Q: The target is a TPM domain-containing protein from Hymenobacter lapidarius, possibly just one domain of it: MMGLARRSGGDPLQHDPRILATLMQSLEASLQDVKRVLVYVCDQSDGKQEYRHKLFGLWFQRHNAGRFVRHVVAAANGLYASVIYSKNNPFTSELEDSLPELTNKINQ

The starting design is an 88-residue minibinder: MRKLLRVIERPALREGDRLRIEAYYDNLDPDDPETRIVEFRIILLDADGNVKRPDERQYDWQDYEDLSEEELAERMEEAAAEFEAHLQ

How does it sit?

A: Binder L28, T35 and I37 cover a helical patch comprising target Y51, K54, L55 and L58. Binder E39 and D60 form salt bridges with target K54 and R62, respectively. All structures and binding outcomes here are computed estimates, not measurements.

Q: Round 1 makes binder substitutions Y64F and H86Y, where neither old residue has a steady target contact. What happens?

A: Binding is predicted to get a large boost, making this the reference, the best design so far and the base for further substitutions. Y86 rests against target V69, H71 and E96, and binder D55 gains a hydrogen bond to H71. The larger ring plausibly extends the interface, though F64, still without contact, may contribute.

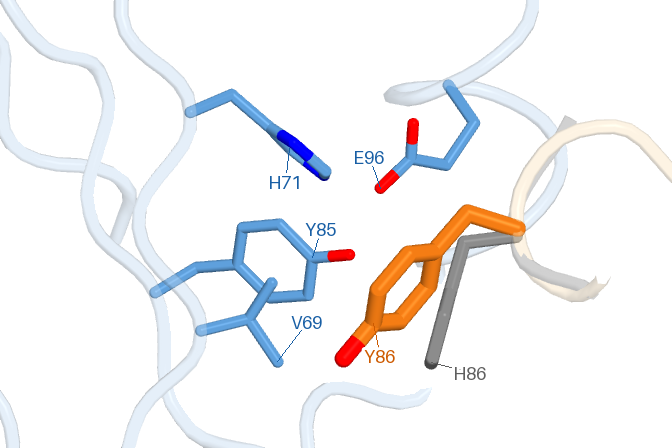
H86Y near target V69, H71, Y85 and E96, with the old side chain gray, the new one orange and target residues blue. Dashes in these pictures mark polar contacts in a single prediction; the text counts only contacts that most of the models share.

Q: Round 2 tries I37F, R53Y, E56N and Y59F. I37 touches target K54 and L58; R53 meets H71, E96 and L99; E56 meets H53 and V72; Y59 touches Q61.

A: These are predicted to diminish binding sharply, and no reliable pose emerges. Losing R53's salt bridge to target E96 is one possible cause.

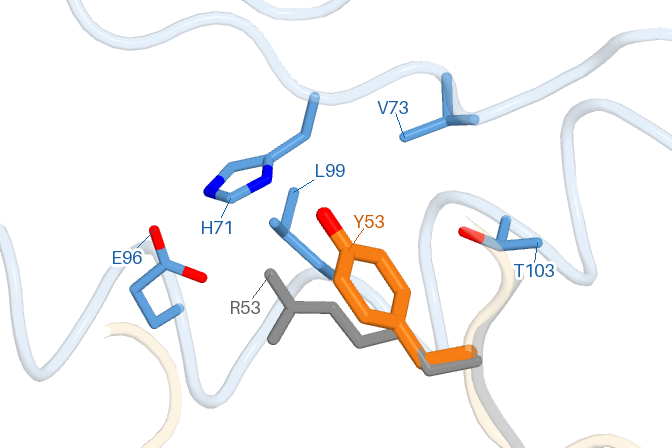
R53Y overlaid on the reference pose, near target H71, E96 and L99.

Q: Round 3 combines D26S, E34R, I37L and D60Y. D26 pairs with target K54, E34 has a backbone hydrogen bond with R62, I37 touches K54 and L58, and D60 meets L58 and R62.

A: Predicted binding is greatly diminished, with placement uncertain. Removing acids and adding arginine probably suits this positively charged patch poorly.

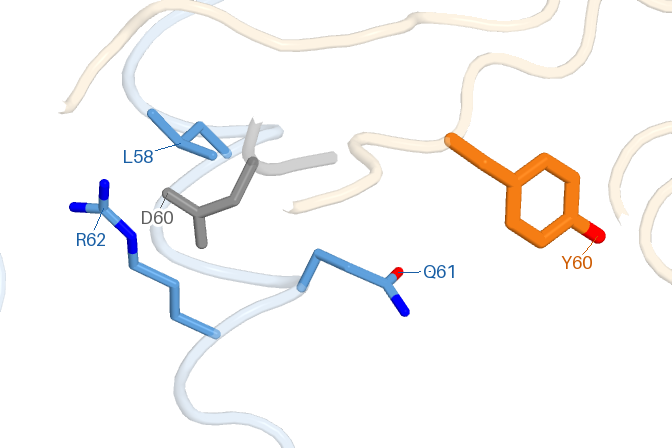
D60Y overlaid on the reference pose, near target L58, Q61 and R62.

Q: Round 4 brings D26P, Q58H and D60H. The aspartates pair with target K54 and R62, while Q58 lies along K54, G57 and L58 and hydrogen-bonds to R70.

A: The set is predicted to diminish binding severely and yields no dependable pose. Both salt-bridging acids are gone, and proline may distort its strand.

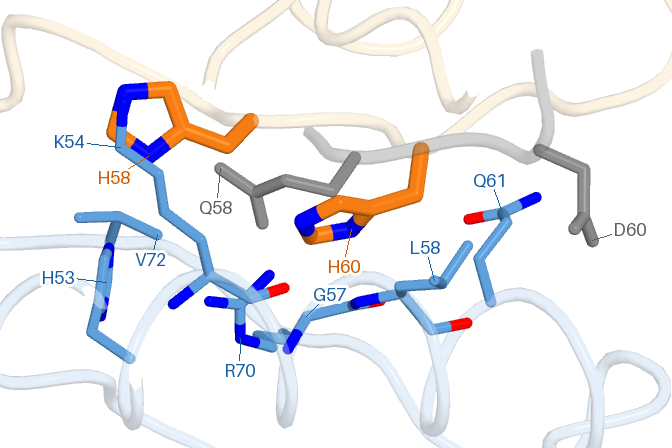
Q58H and D60H overlaid on the reference pose, near target K54, G57, L58 and R70.

Q: What about D26T, R53Q, Q58W and Y59N in round 5? The old residues' target partners include K54, E96, R70 and Q61, respectively.

A: Again the prediction is heavily diminished binding, without a trustworthy pose. Charge pairing is removed, and tryptophan may crowd the target helix near G57.

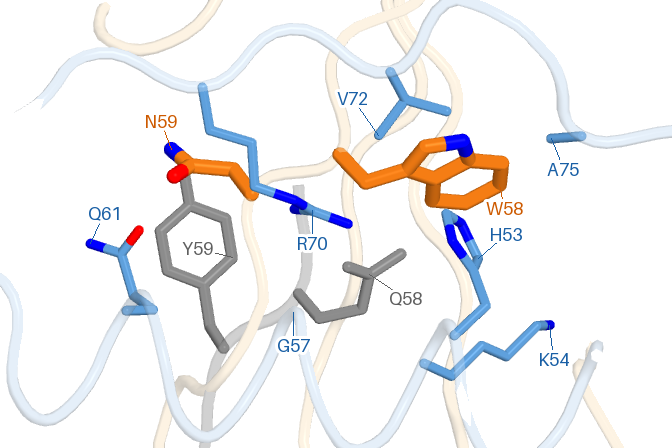
Q58W and Y59N overlaid on the reference pose, near target K54, G57, Q61 and R70.

Q: Round 6 makes E39R and D60G, replacing salt-bridge partners of target K54 and R62.

A: The pair is predicted to diminish binding greatly. The pose is unresolved, but arginine could repel target K54, and glycine offers R62 no charge.

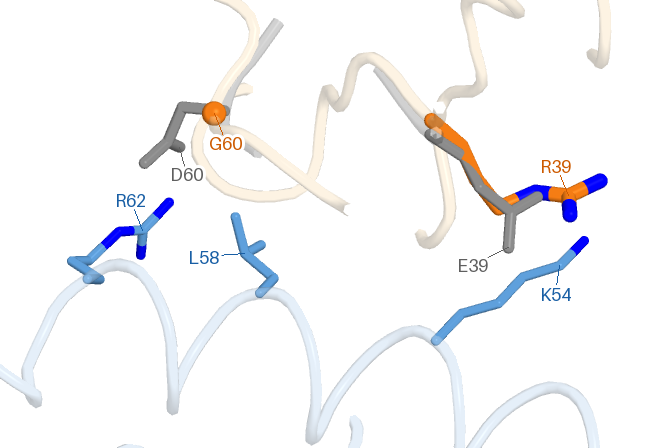
D60G and E39R with target K54, L58 and R62.

Q: Round 7 tests L28K, E34D and P54V. L28 nestles against target Y51, K54 and L55, E34 bonds through backbone with R62, and P54 touches T103.

A: Modelled binding is much diminished, with no settled placement. Lysine may be unwelcome on a largely hydrophobic patch beside target K54.

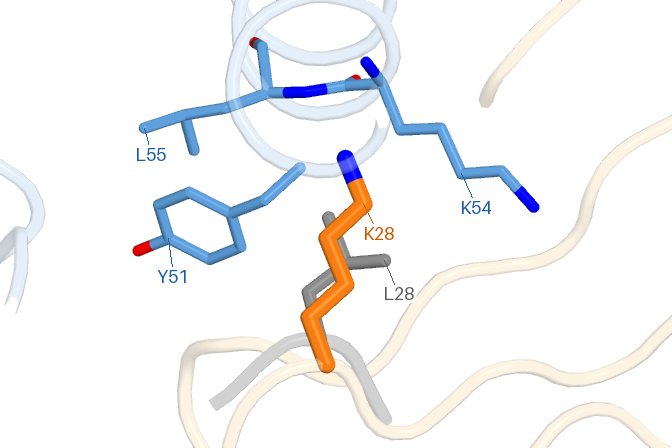
L28K overlaid on the reference pose, near target Y51, K54 and L55.

Q: Round 8 has P54G, E56Y and Y86H. P54 touches target T103, E56 hydrogen-bonds to H53 and touches V72, and Y86 meets V69, H71 and E96.

A: Together they are predicted to diminish binding markedly. G54 only grazes the target, Y56 touches V72 and A75 but loses the H53 bond, and H86 no longer reaches E96. Those losses could add up.

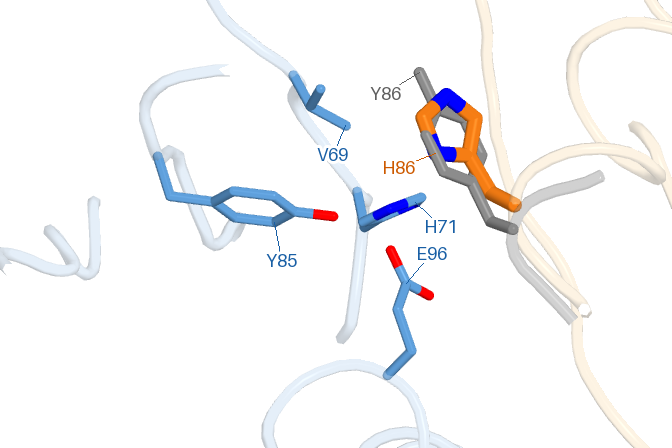
Y86H with target V69, H71, Y85 and E96.

Q: Round 9 introduces R2F, F40I and P54A. R2 sits near target K54, F40 has no steady contact, and P54 touches T103.

A: This is predicted to boost binding and becomes the reference. F2 brushes target K54, A54 brushes V72, and I40 makes no steady contact. Relieving repulsion at position 2 might help, but binder R41 now approaches K54 and R53 loses its bond to target H71, so the contacts don't clearly explain the gain.

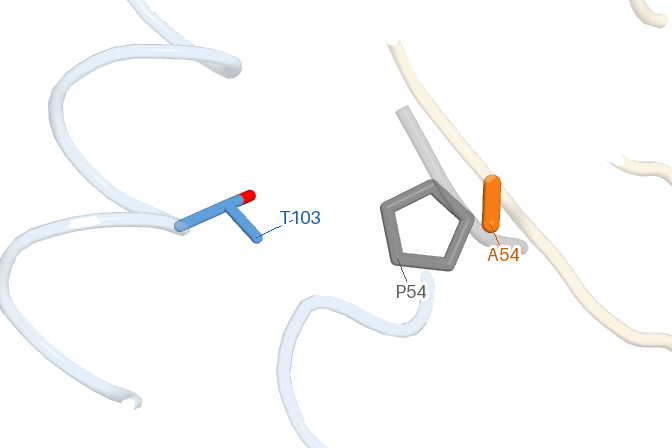
P54A with target T103.

Q: Round 10 pairs L28W with E34D. L28 covers target Y51, K54 and L55, and E34 has its backbone bond with R62.

A: Binding is predicted to diminish considerably. W28 keeps the same partners, while D34 loses the bond, although binder D32 gains one to target H15. The bulkier ring or shorter acid may unsettle this loop.

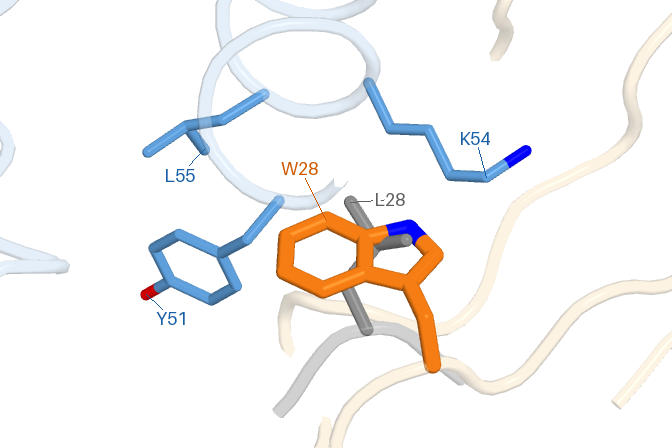
L28W with target Y51, K54 and L55.

Q: Round 11 uses E39K, R53L and E56K, whose old residues pair with target K54, bridge to E96 and hydrogen-bond to H53, respectively.

A: They are predicted to diminish binding drastically, leaving the pose undetermined. The lysines probably clash electrostatically with the basic target face, and leucine cannot form a salt bridge.

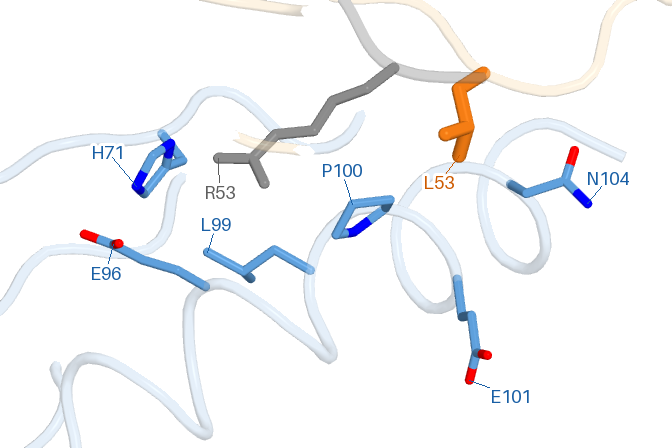
R53L with target H71, E96 and L99.

Q: Round 12 makes R53K and Y86V. R53 bonds to target E96's side chain and backbone and touches L99; Y86 meets V69, H71 and E96.

A: Greatly diminished binding is predicted. K53 only skims E96 and L99, and V86 loses V69. Charge alone seems unable to replace arginine's reach and hydrogen bonding, though the smaller valine may share responsibility.

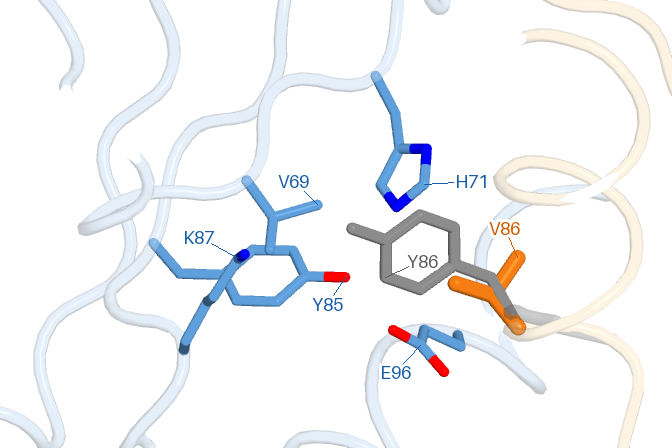
Y86V with target V69, H71, Y85 and E96.

Q: Round 13 combines E34D, R53A, A54S and Y86F. The old residues meet target R62; E96 and L99; V72, faintly; and V69, H71 and E96.

A: The combination is predicted to diminish binding steeply. D34 keeps its backbone bond and S54 stays marginal, but A53 loses the salt bridge and F86 retains only E96. The grip around target E96 probably loosens.

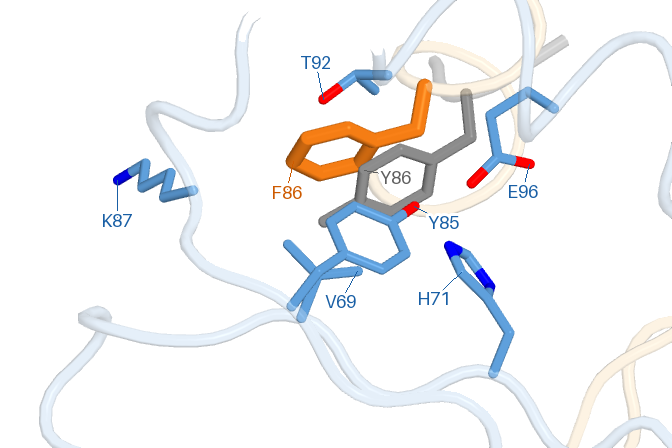
Y86F with target V69, H71, Y85 and E96.

Q: Round 14 tries Y25F, D48N, R57V and Q62A, all at positions without steady target contact.

A: Predicted binding gets a boost, and this becomes the reference. V57 grazes target Q61, the other new residues stay clear, and binder T35 regains contact with target H15. Valine may favor the strand carrying several contact residues, but the contacts explain little.

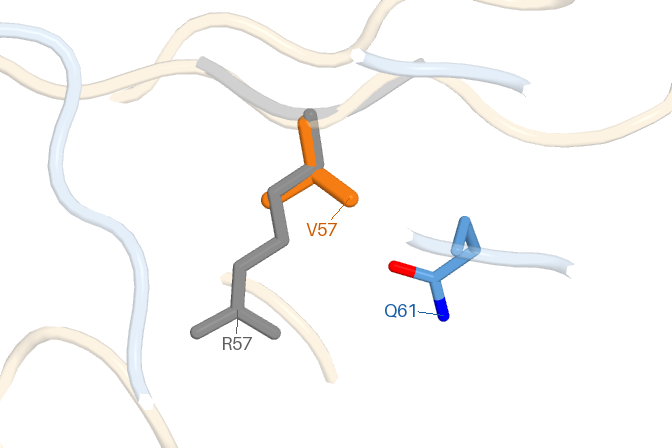
R57V with target Q61.

Q: Round 15 brings E34M, A54H, E56D and Q88N. E34 bonds with target R62, A54 brushes V72, E56 meets H53 and V72, and Q88 has no steady partner.

A: These are predicted to diminish binding. M34 and D56 keep their hydrogen bonds, H54 makes only light contacts, and N88 bonds to target D97. However, D56 loses V72, binder R53 loses its bond to E96's backbone, and D60 leaves L58, which may outweigh the additions.

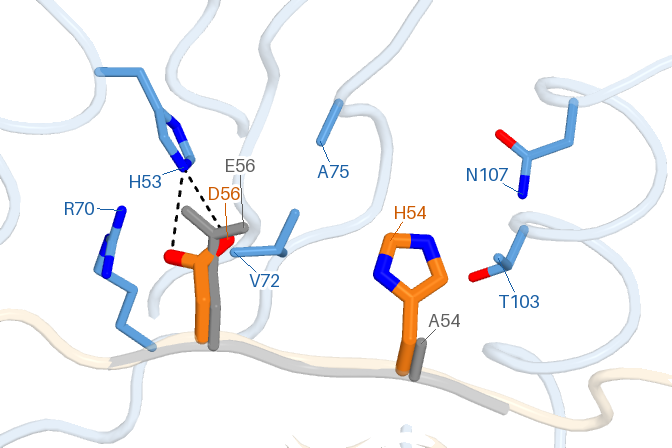
E56D and A54H with target H53, V72, A75, T103 and N107.

Q: Round 16 tests F2L, E34D, I37V and Y86F. F2 brushes target K54, E34 bonds with R62, I37 touches K54 and L58, and Y86 meets V69, H71 and E96.

A: Binding is expected to diminish substantially. Their contacts persist, except that V37 loses K54. A shorter side chain may leave a gap, though that hardly explains so large a drop.

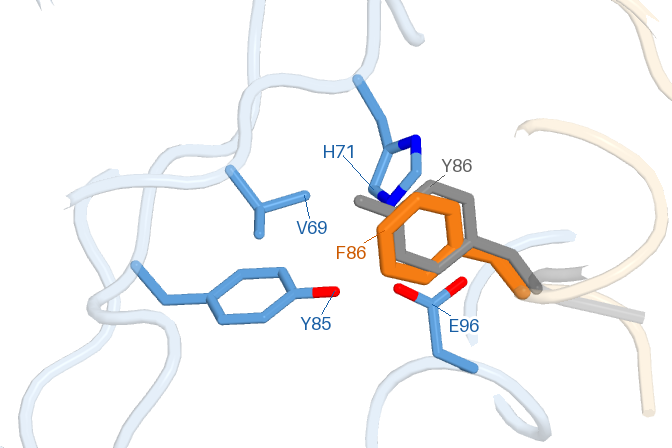
Y86F with target V69, H71, Y85 and E96.

Q: Round 17 makes I37V and E39N. I37 touches target K54 and L58, while E39 now only grazes K54.

A: The two are predicted to diminish binding sharply, with no credible pose. Less hydrophobic bulk and less negative charge around target K54 could both matter.

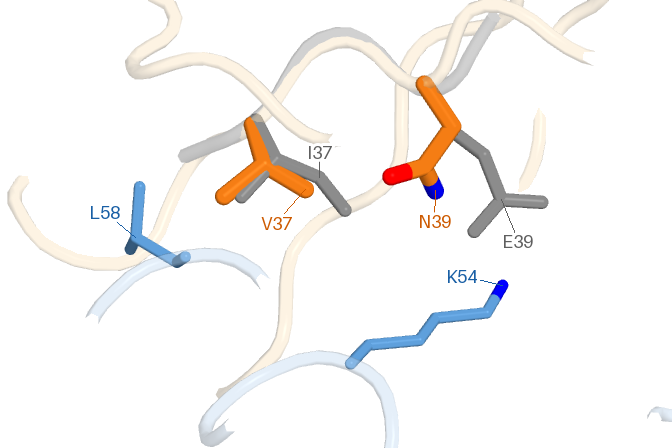
I37V and E39N overlaid on the reference pose, near target K54 and L58.

Q: Round 18 pairs F2S with Y86F. F2 brushes target K54, and Y86 meets V69, H71 and E96.

A: The prediction is diminished binding. S2 has no steady contact, while F86 keeps tyrosine's partners. Either the missing hydroxyl at 86 or the missing ring at 2 could be responsible.

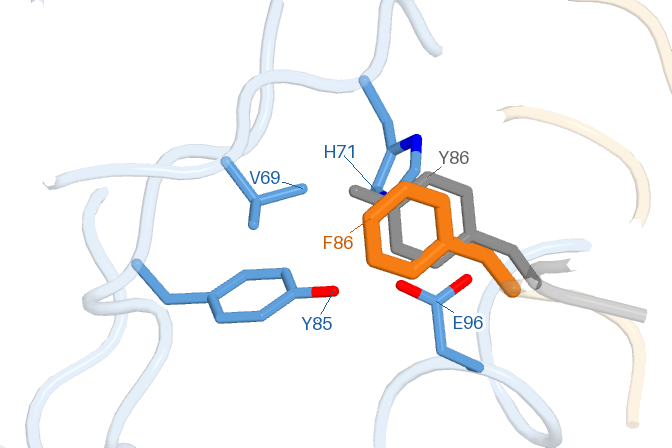
Y86F with target V69, H71, Y85 and E96.

Q: Round 19 has L28M, I37F, E39N and A54W. L28 and I37 cover target Y51, K54, L55 and L58; E39 grazes K54 and A54 grazes V72.

A: This set is predicted to diminish binding strongly, and placement is unreliable. Larger side chains may overcrowd the interface, while another acid near target K54 disappears.

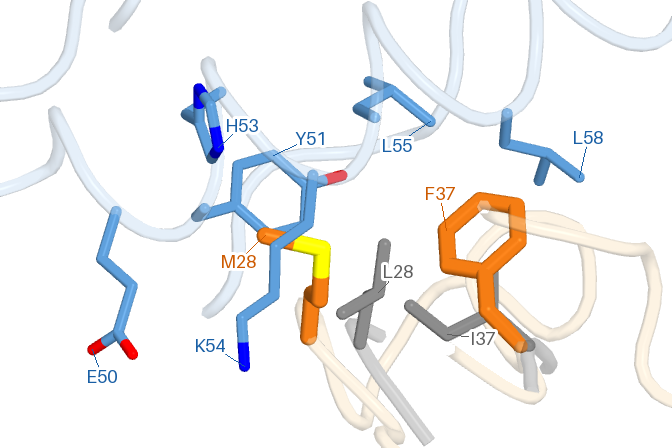
L28M and I37F overlaid on the reference pose, near target Y51, K54, L55 and L58.

Q: Which design is best overall?

A: Round 14's, with a confidently modelled interface and far stronger predicted binding than the start. It carries R2F, Y25F, F40I, D48N, P54A, R57V, Q62A, Y64F and H86Y: MFKLLRVIERPALREGDRLRIEAYFDNLDPDDPETRIVEIRIILLDANGNVKRADEVQYDWADFEDLSEEELAERMEEAAAEFEAYLQ

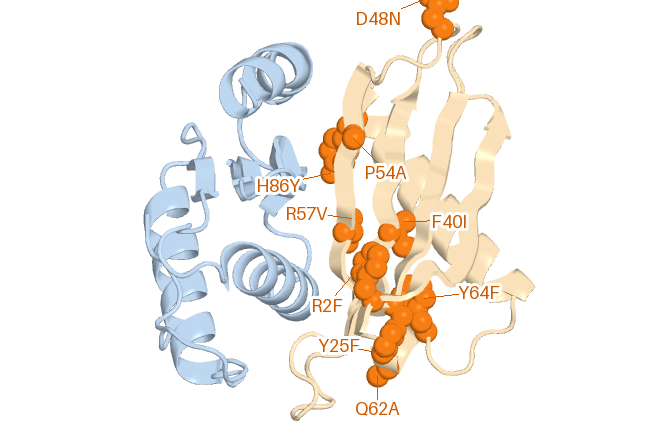
The final complex, with the target pale blue, the binder pale orange and side chains that differ from the start as orange spheres.

Q: What does this target want from a binder?

A: The predictions favor aliphatic binder residues L28 and I37 against target Y51, K54, L55 and L58, bordered by acids: D26 and E39 near target K54, and D60 at R62. Along the binder's fourth strand, they favor R53 pairing with target E96, and D55, E56 and Q58 hydrogen-bonding to H71, H53 and R70, respectively. Tyrosine is favored at binder position 86, against target V69, H71 and E96.

Substitutions always came in groups, so individual roles remain inferences. Still, the predictions argue against adding positive charge near target K54 and R62, stripping those acids, reshaping binder L28 or I37, or replacing R53 or Y86. The predicted gains all come from changing positions with little or no favorable contact while keeping the main contact residues.